The starting design is a nanobody directed against a HicB-like antitoxin domain-containing protein from a toxin-antitoxin system. It sits across a helix and a neighbouring strand of the target, using all three of its complementarity-determining regions (CDRs). All structures and outcomes here are computed, and none has been tested experimentally.

Target sequence: MKLLSYRILLRKEPEGGYTVIVPSLPGCITYGDTIEQAIKMAKEAIELYIESLKEHGEEIPKEEGTFEYTLTMEAHS

Starting nanobody: QLQLVESGGGLVQAGGSMRLSCAASRNIDYFFVGWHRQAPGKQRELVAKIYIDMTKHADSVKGRFTISRDNTKNTVYLQMNSLKVEDTAVYYCAARDPRTDPEYWGQGTQVTVSS

The predicted pose of the binder on its target:
């Protein structure tokens, strides 16, 4: 069994709930009303994305060599 | 509330083709939608699943069945080709809202494949 790891970004919506995007899988987006639900749905969406790629003979993107960094900037007024 | 209505089932000869439709009462563009089937005496099984434009088919139907959708009609399809007697079952459409994960089911449509 091989494990695949993907970063996910959750954004809390003003109306409530969370939108999830998967930076390394373009178009892989989902939603959940709680963080736990959003993560659960992200896993299911990622799994389906990967299966769809396999069915079409496409390569599965990997996050190998990807780094995450946060830049803190002073905002001008 | 979401209502799902399957149609297109019936009797077909082995080797034939048939297309099932699942019409939704409202927009399901961002729902997980799947076709399931249940043969007599067997457990219900997933046949195919679609989310946005991502699809998955069960190994037993790969190359023969294709799930697709038309968002302008709130309808998901299952194109079934090269039908076998073993495909005889009641076919159900199911949809899940990812926000809260409630699952909605249609009442099913019978597909009978005769040899």

Residues are numbered sequentially along each chain, not by an antibody scheme. At the centre of the interface, binder F32 and Y51 rest against target A45 and L48, while binder K49 and R96 form salt bridges with target E44. CDR2 follows the helix to target S52 and E55. On the other side, CDR3 pairs R99 with target D33 and D101 with target K40. Each design below is made from, and compared with, the best one so far, called the parent.

## Design 1: P102E

Binder P102, in CDR3, has no steady contact with the target. With glutamate here, predicted affinity is higher, and P102E is carried forward. E102 makes no steady contact either, but its neighbour D101 now leans against target Q37. Removing the rigid proline may let the loop settle differently.

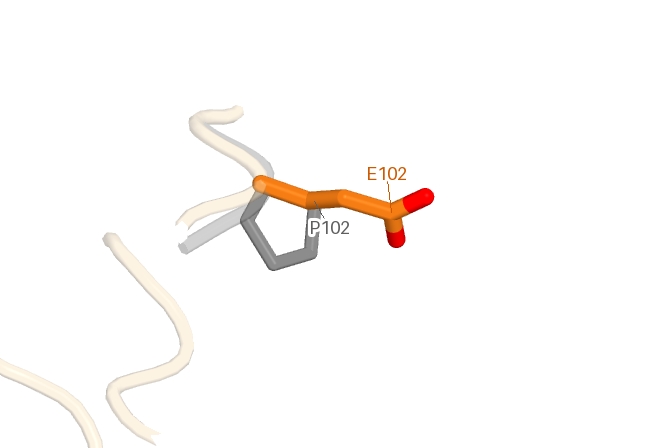
P102E is shown with the old side chain in gray and the new in orange; target residues, blue in close-ups, are too distant to appear. Here and below, any dashes link polar atoms that lie close in one sampled model; some don't hold up in repeat predictions, and the text doesn't count them.

## Design 2: K56L/P98S/D101E

Binder K56 touches target E51, while binder P98 rests on target M41 and hydrogen-bonds through its backbone to target Q37. Binder D101 meets target Q37 and K40. Predicted affinity is much lower after the three mutations, and the binder cannot be placed reliably. A looser CDR3 or a displaced carboxylate could contribute, but the effects cannot be separated.

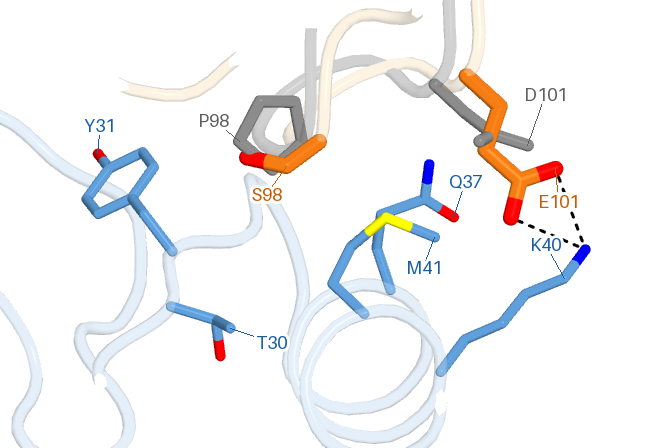
P98S and D101E are shown near target Y31, Q37, K40 and M41.

## Design 3: Y30L/T100S

Binder Y30 lies against target Y31, and binder T100 only grazes target D33 and Q37. Substituting leucine and serine leaves predicted affinity about the same, so the parent stays. The new residues keep those contacts, suggesting that leucine can stand in for the ring and that the threonine methyl adds little.

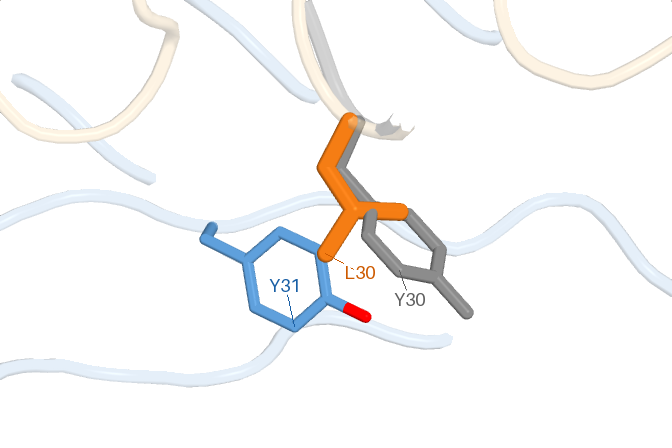
Y30L is shown beside target Y31.

## Design 4: Y51S/D97S/R99K

Binder Y51 hydrogen-bonds to target T30 and the I29 backbone, and binder D97 brushes target Q37. Binder R99 bonds to the target's G16 backbone as well as D33. Together the mutations give much lower predicted affinity, with no dependable binding position. Lysine keeps arginine's charge but lacks its hydrogen-bonding geometry, one possible cause among the three changes.

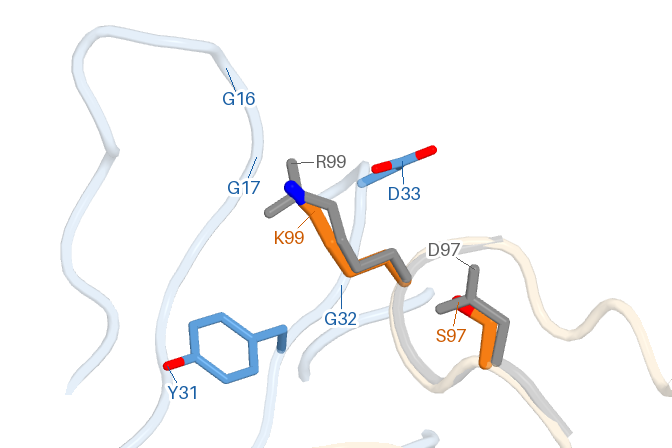
R99K and D97S appear with target G16, Y31 and D33.

## Design 5: Y30V

Valine replaces the binder tyrosine that leans on target Y31. Predicted affinity is lower, although V30 still reaches that residue and binder K62 gains a salt bridge with target E51. Since leucine is tolerated here, the shorter, beta-branched valine probably covers the target's ring less well.

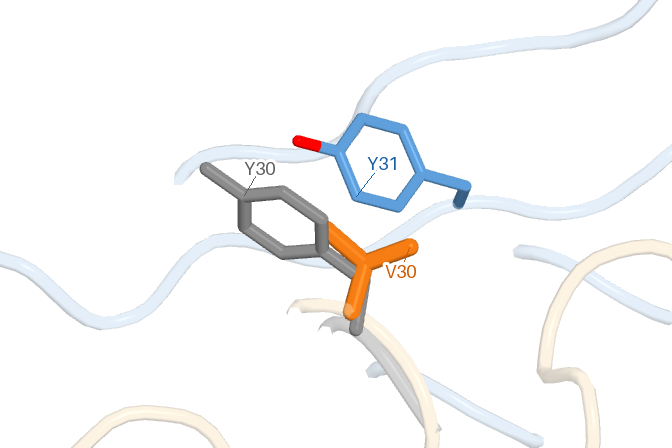
Y30V is shown next to target Y31.

## Design 6: F32E/D101G

Binder F32 covers target M41, E44, A45 and L48, and binder D101 forms the salt bridge with target K40. This pair of mutations leaves predicted affinity far lower, and no convincing complex emerges. Glutamate would put a charge on a largely nonpolar patch beside target E44, while glycine removes an ion pair. Either could be responsible.

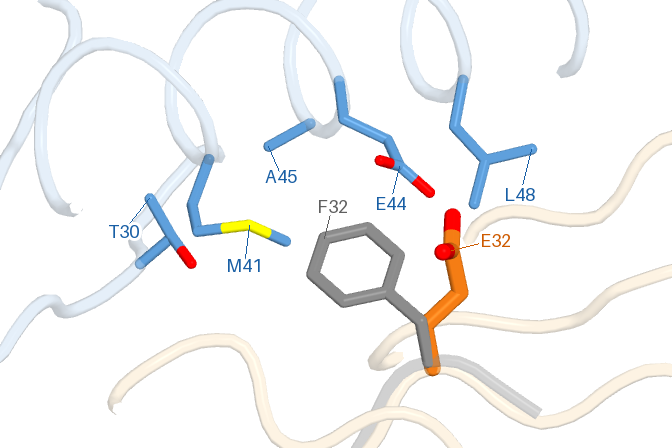
F32E is laid onto the parent's pose, near target M41, E44, A45 and L48.

## Design 7: Y51N/K56Y

Binder Y51 spans the target's strand and helix, touching I29, T30, A45 and L48, while binder K56 lies against target E51. Predicted affinity is higher, and both mutations pass into the new parent.

N51 only skims target I29 and L48, without the tyrosine's hydrogen bonds, and Y56 keeps the contact with target E51. Binder I52 now reaches target I29, but binder K49 loses its salt bridge with target E44. These contacts do not readily explain the gain.

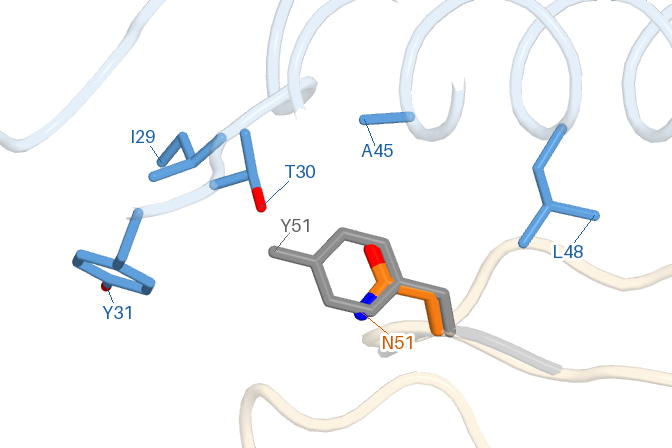
Y51N is shown among target I29, T30, A45 and L48.

## Design 8: K49E/R99W

In this parent, binder K49 grazes target L48, and binder R99 touches target Y31 and shares a backbone hydrogen bond with target D33. With both replaced, predicted affinity is much lower and the binder's placement is uncertain. Losing two positive charges and adding a negative one probably suits a surface bearing target D33 and E44 poorly.

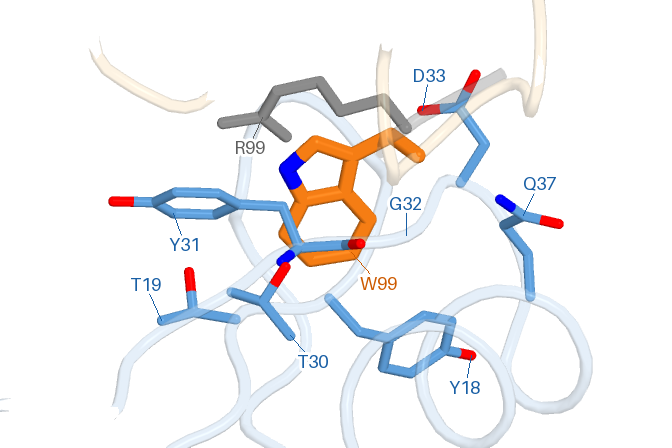
R99W is superimposed on the parent's pose, near target Y31, D33 and Q37.

## Design 9: F32L/T55G/P98S

Binder F32 sits on the target helix, binder T55 hydrogen-bonds to target S52 and E55, and binder P98 meets target Y31, Q37 and M41. The design has far lower predicted affinity and docks differently. L32 moves to target I29 and T30, G55 scarcely reaches target M41, and S98 bonds to the target's G27 backbone. Altering three anchors at once seems to undermine the original arrangement.

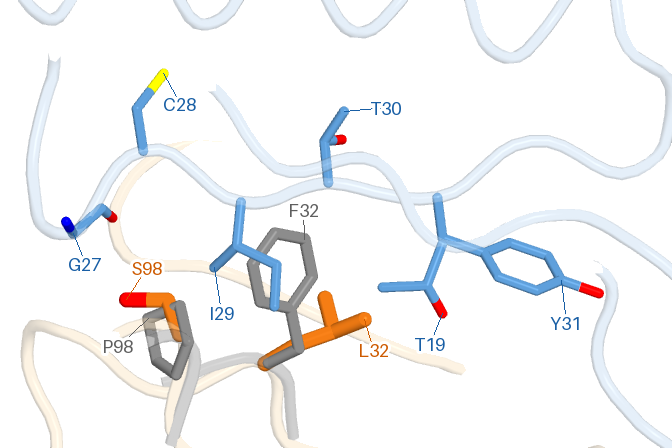
F32L and P98S appear near target G27, I29 and T30, with the old binder laid onto the new pose.

## Design 10: I52L

Binder I52, which rests on target I29, becomes its isomer leucine. Predicted affinity is essentially unchanged, and the parent is kept. L52 holds the same contact, and binder H57 gains packing against target E55. The branching of this side chain appears to matter little.

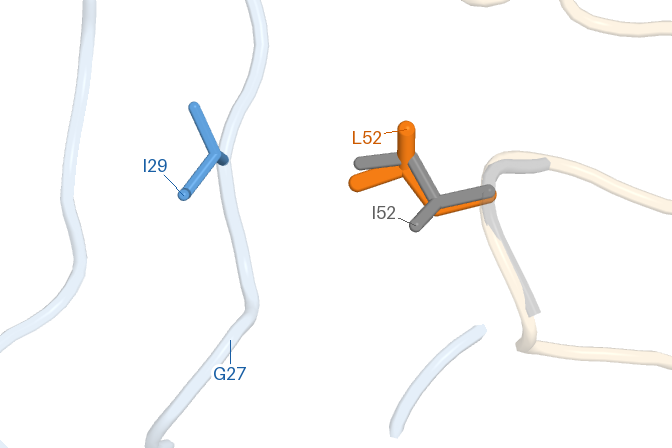
I52L is shown with target G27 and I29.

## Design 11: D101Y

Binder D101 touches target Q37 and pairs its charge with target K40. Tyrosine alone makes predicted affinity much lower. The ring lies against target Q37, K40 and M41, but the salt bridge is gone, as is the hydrogen bond from binder P98 to target Q37. Binder K49 regains its pairing with target E44, yet this does not compensate. The charge at position 101 is probably worth more than added bulk.

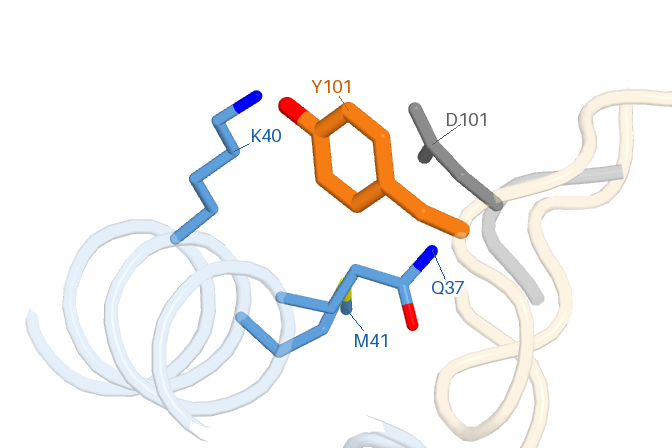
D101Y is shown with target Q37, K40 and M41.

## Design 12: F32L/Y56I

Two binder aromatics become aliphatic: F32, over target M41, E44, A45 and L48, and Y56, against target E51. Predicted affinity is far lower, with no reliable docking. Design 9 shares F32L, which hints that leucine cannot replace the broad ring, though neither design isolates it.

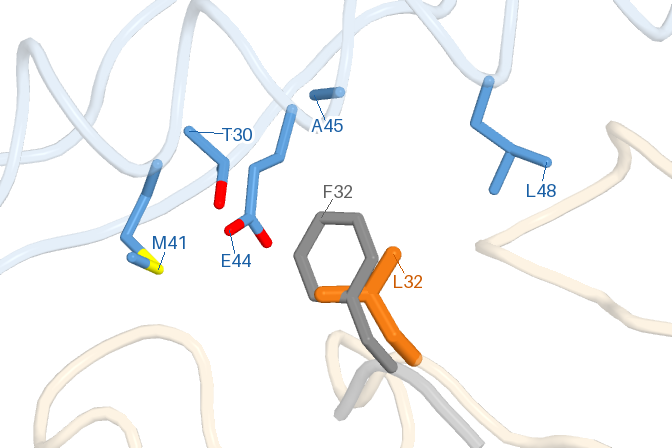
F32L appears beside target M41, E44, A45 and L48.

## Design 13: Y30R/I52Y/Y56K

Binder Y30, I52 and Y56 touch target Y31, I29 and E51, respectively, and Y56K restores the starting lysine. The result is higher predicted affinity, and this design becomes the parent.

R30 stays against target Y31, to which Y52 now makes a hydrogen bond. K56 reaches target L48 and E51, and binder K49 again pairs with target E44. The new bond and the added positive charge near an acidic helix may both help, but no single mutation can be credited.

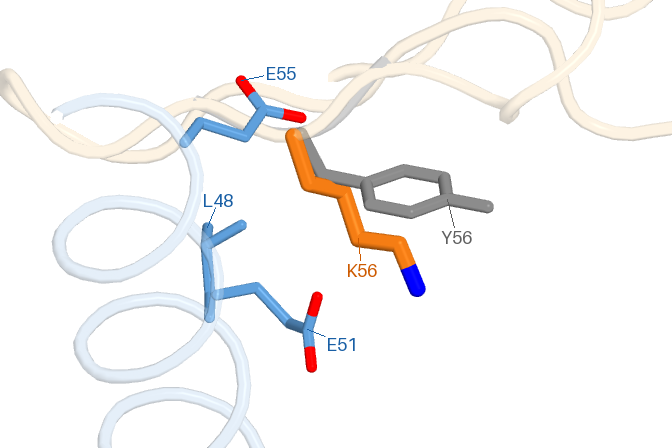
Y56K is shown with target L48, E51 and E55.

## Design 14: P98Q/R99T

Binder P98 nestles against target Y31 and M41, while binder R99 engages target D33 and the G16 backbone. Predicted affinity is much lower with glutamine and threonine. Q98 adds a hydrogen bond to the target's Y31 backbone, and T99 keeps the backbone bond to target D33. However, arginine's salt bridge and its bond to target G16 disappear, along with the bond from binder Y52 to target Y31. These losses likely outweigh the gain.

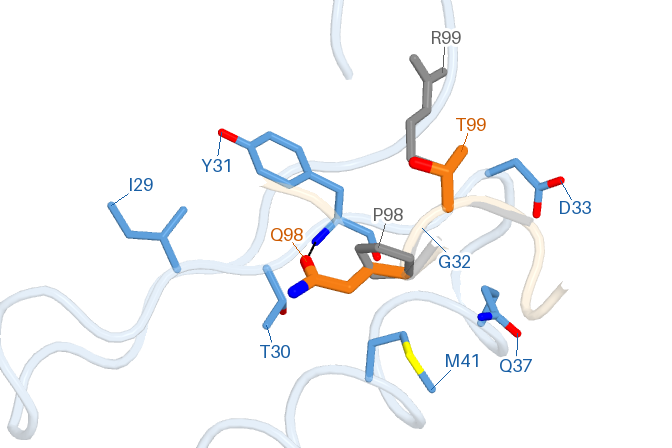
P98Q and R99T appear with target Y31, D33, Q37 and M41.

## Design 15: N51Y/P98A

Binder N51, in slight contact with target I29 and L48, reverts to tyrosine, and alanine replaces the proline against target Y31 and M41. This combination has far lower predicted affinity. Y51 recovers its hydrogen bonds to target I29 and T30, but binder A98 and Y52 lose their contacts with target Y31, and binder M54 and T55 lose theirs with target S52. The bulky tyrosine may shift CDR2, or the proline ring may be missed.

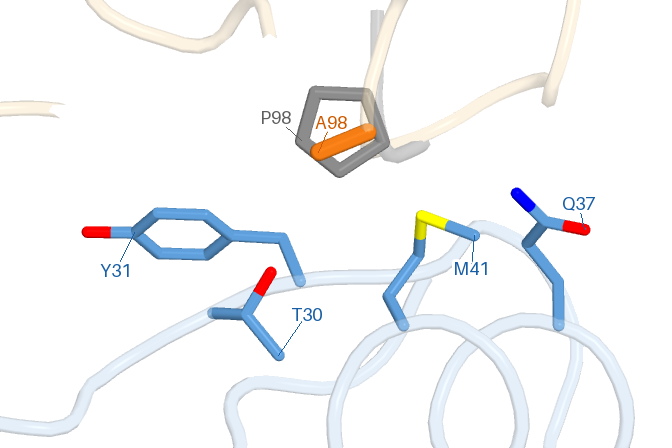
P98A is shown near target Y31, Q37 and M41.

## Design 16: R30F/R96K

Binder R30 lies on target Y31, and binder R96 pairs with target E44 close to the like-charged target K40. Predicted affinity hardly moves, so neither mutation is kept. F30 and K96 preserve these contacts, and K96 also touches target M41. Position 30 seems to need reach more than charge, while either base appears to serve at 96.

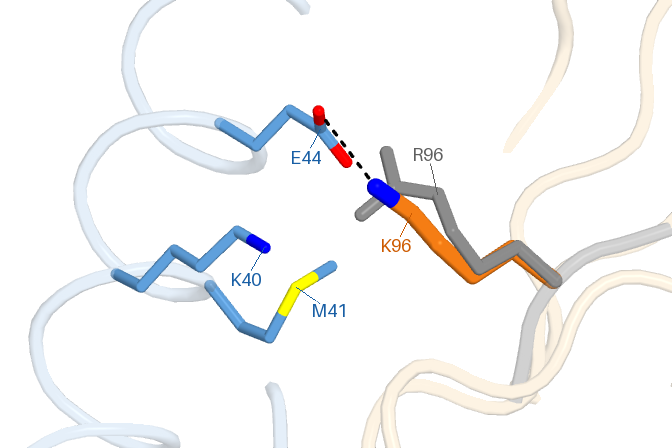
R96K is shown with target K40, M41 and E44.

## Design 17: N51D

Binder N51, which brushes target I29 and L48, becomes the similarly shaped but charged aspartate. Predicted affinity is much lower, and the binder has no well-defined placement. Charge is the likely cause, since a carboxylate here would lie among nonpolar side chains and near target E44.

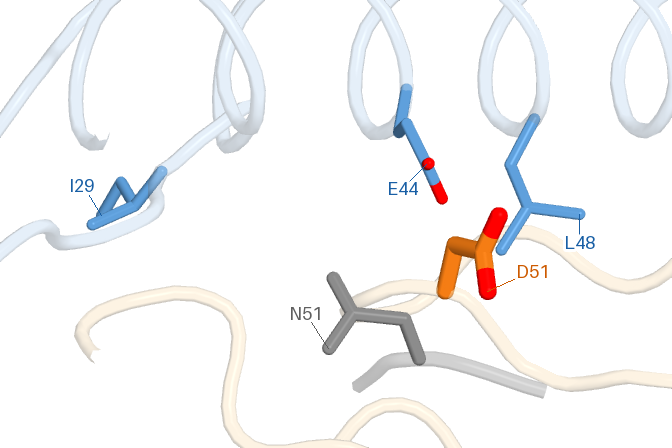
N51D is laid onto the parent's pose, beside target I29, E44 and L48.

## The best design and what the target favors

Design 13 is the best overall. It differs from the start by Y30R/Y51N/I52Y/P102E, its predicted affinity is far higher, and its interface is modelled with confidence.

Final nanobody: QLQLVESGGGLVQAGGSMRLSCAASRNIDRFFVGWHRQAPGKQRELVAKINYDMTKHADSVKGRFTISRDNTKNTVYLQMNSLKVEDTAVYYCAARDPRTDEEYWGQGTQVTVSS

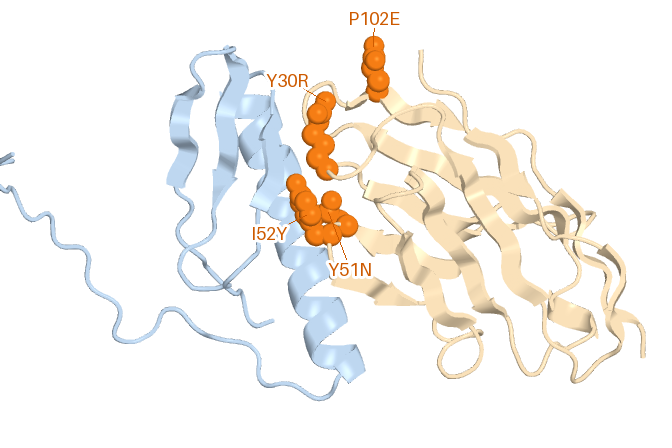
The final complex is shown with the target in pale blue, the binder in pale orange and the side chains that differ from the start as orange spheres.

The predictions favor a nonpolar centre bordered by complementary charges. Binder F32 covers the target helix around A45 and L48, and binder P98 fits against target Y31 and M41. Around them, binder R99 pairs with target D33, binder D101 with target K40, and binder K49 and a base at 96 with target E44. Every design altering F32, P98, R99 or D101 has much lower predicted affinity, although only D101 is tested alone.

At the edges, the predictions favor a side chain longer than valine at binder position 30, against target Y31, and CDR2 hydrogen bonds to target S52 and E55. A neutral N51, a hydrogen-bonding Y52 and K56 work well in combination, and glutamate is preferred to proline at 102 despite making no steady contact. The changes to avoid are negative charge near the central patch and target E44, loss of the CDR3 salt bridges, and smaller replacements for binder F32. Additional contacts do not by themselves bring higher predicted affinity.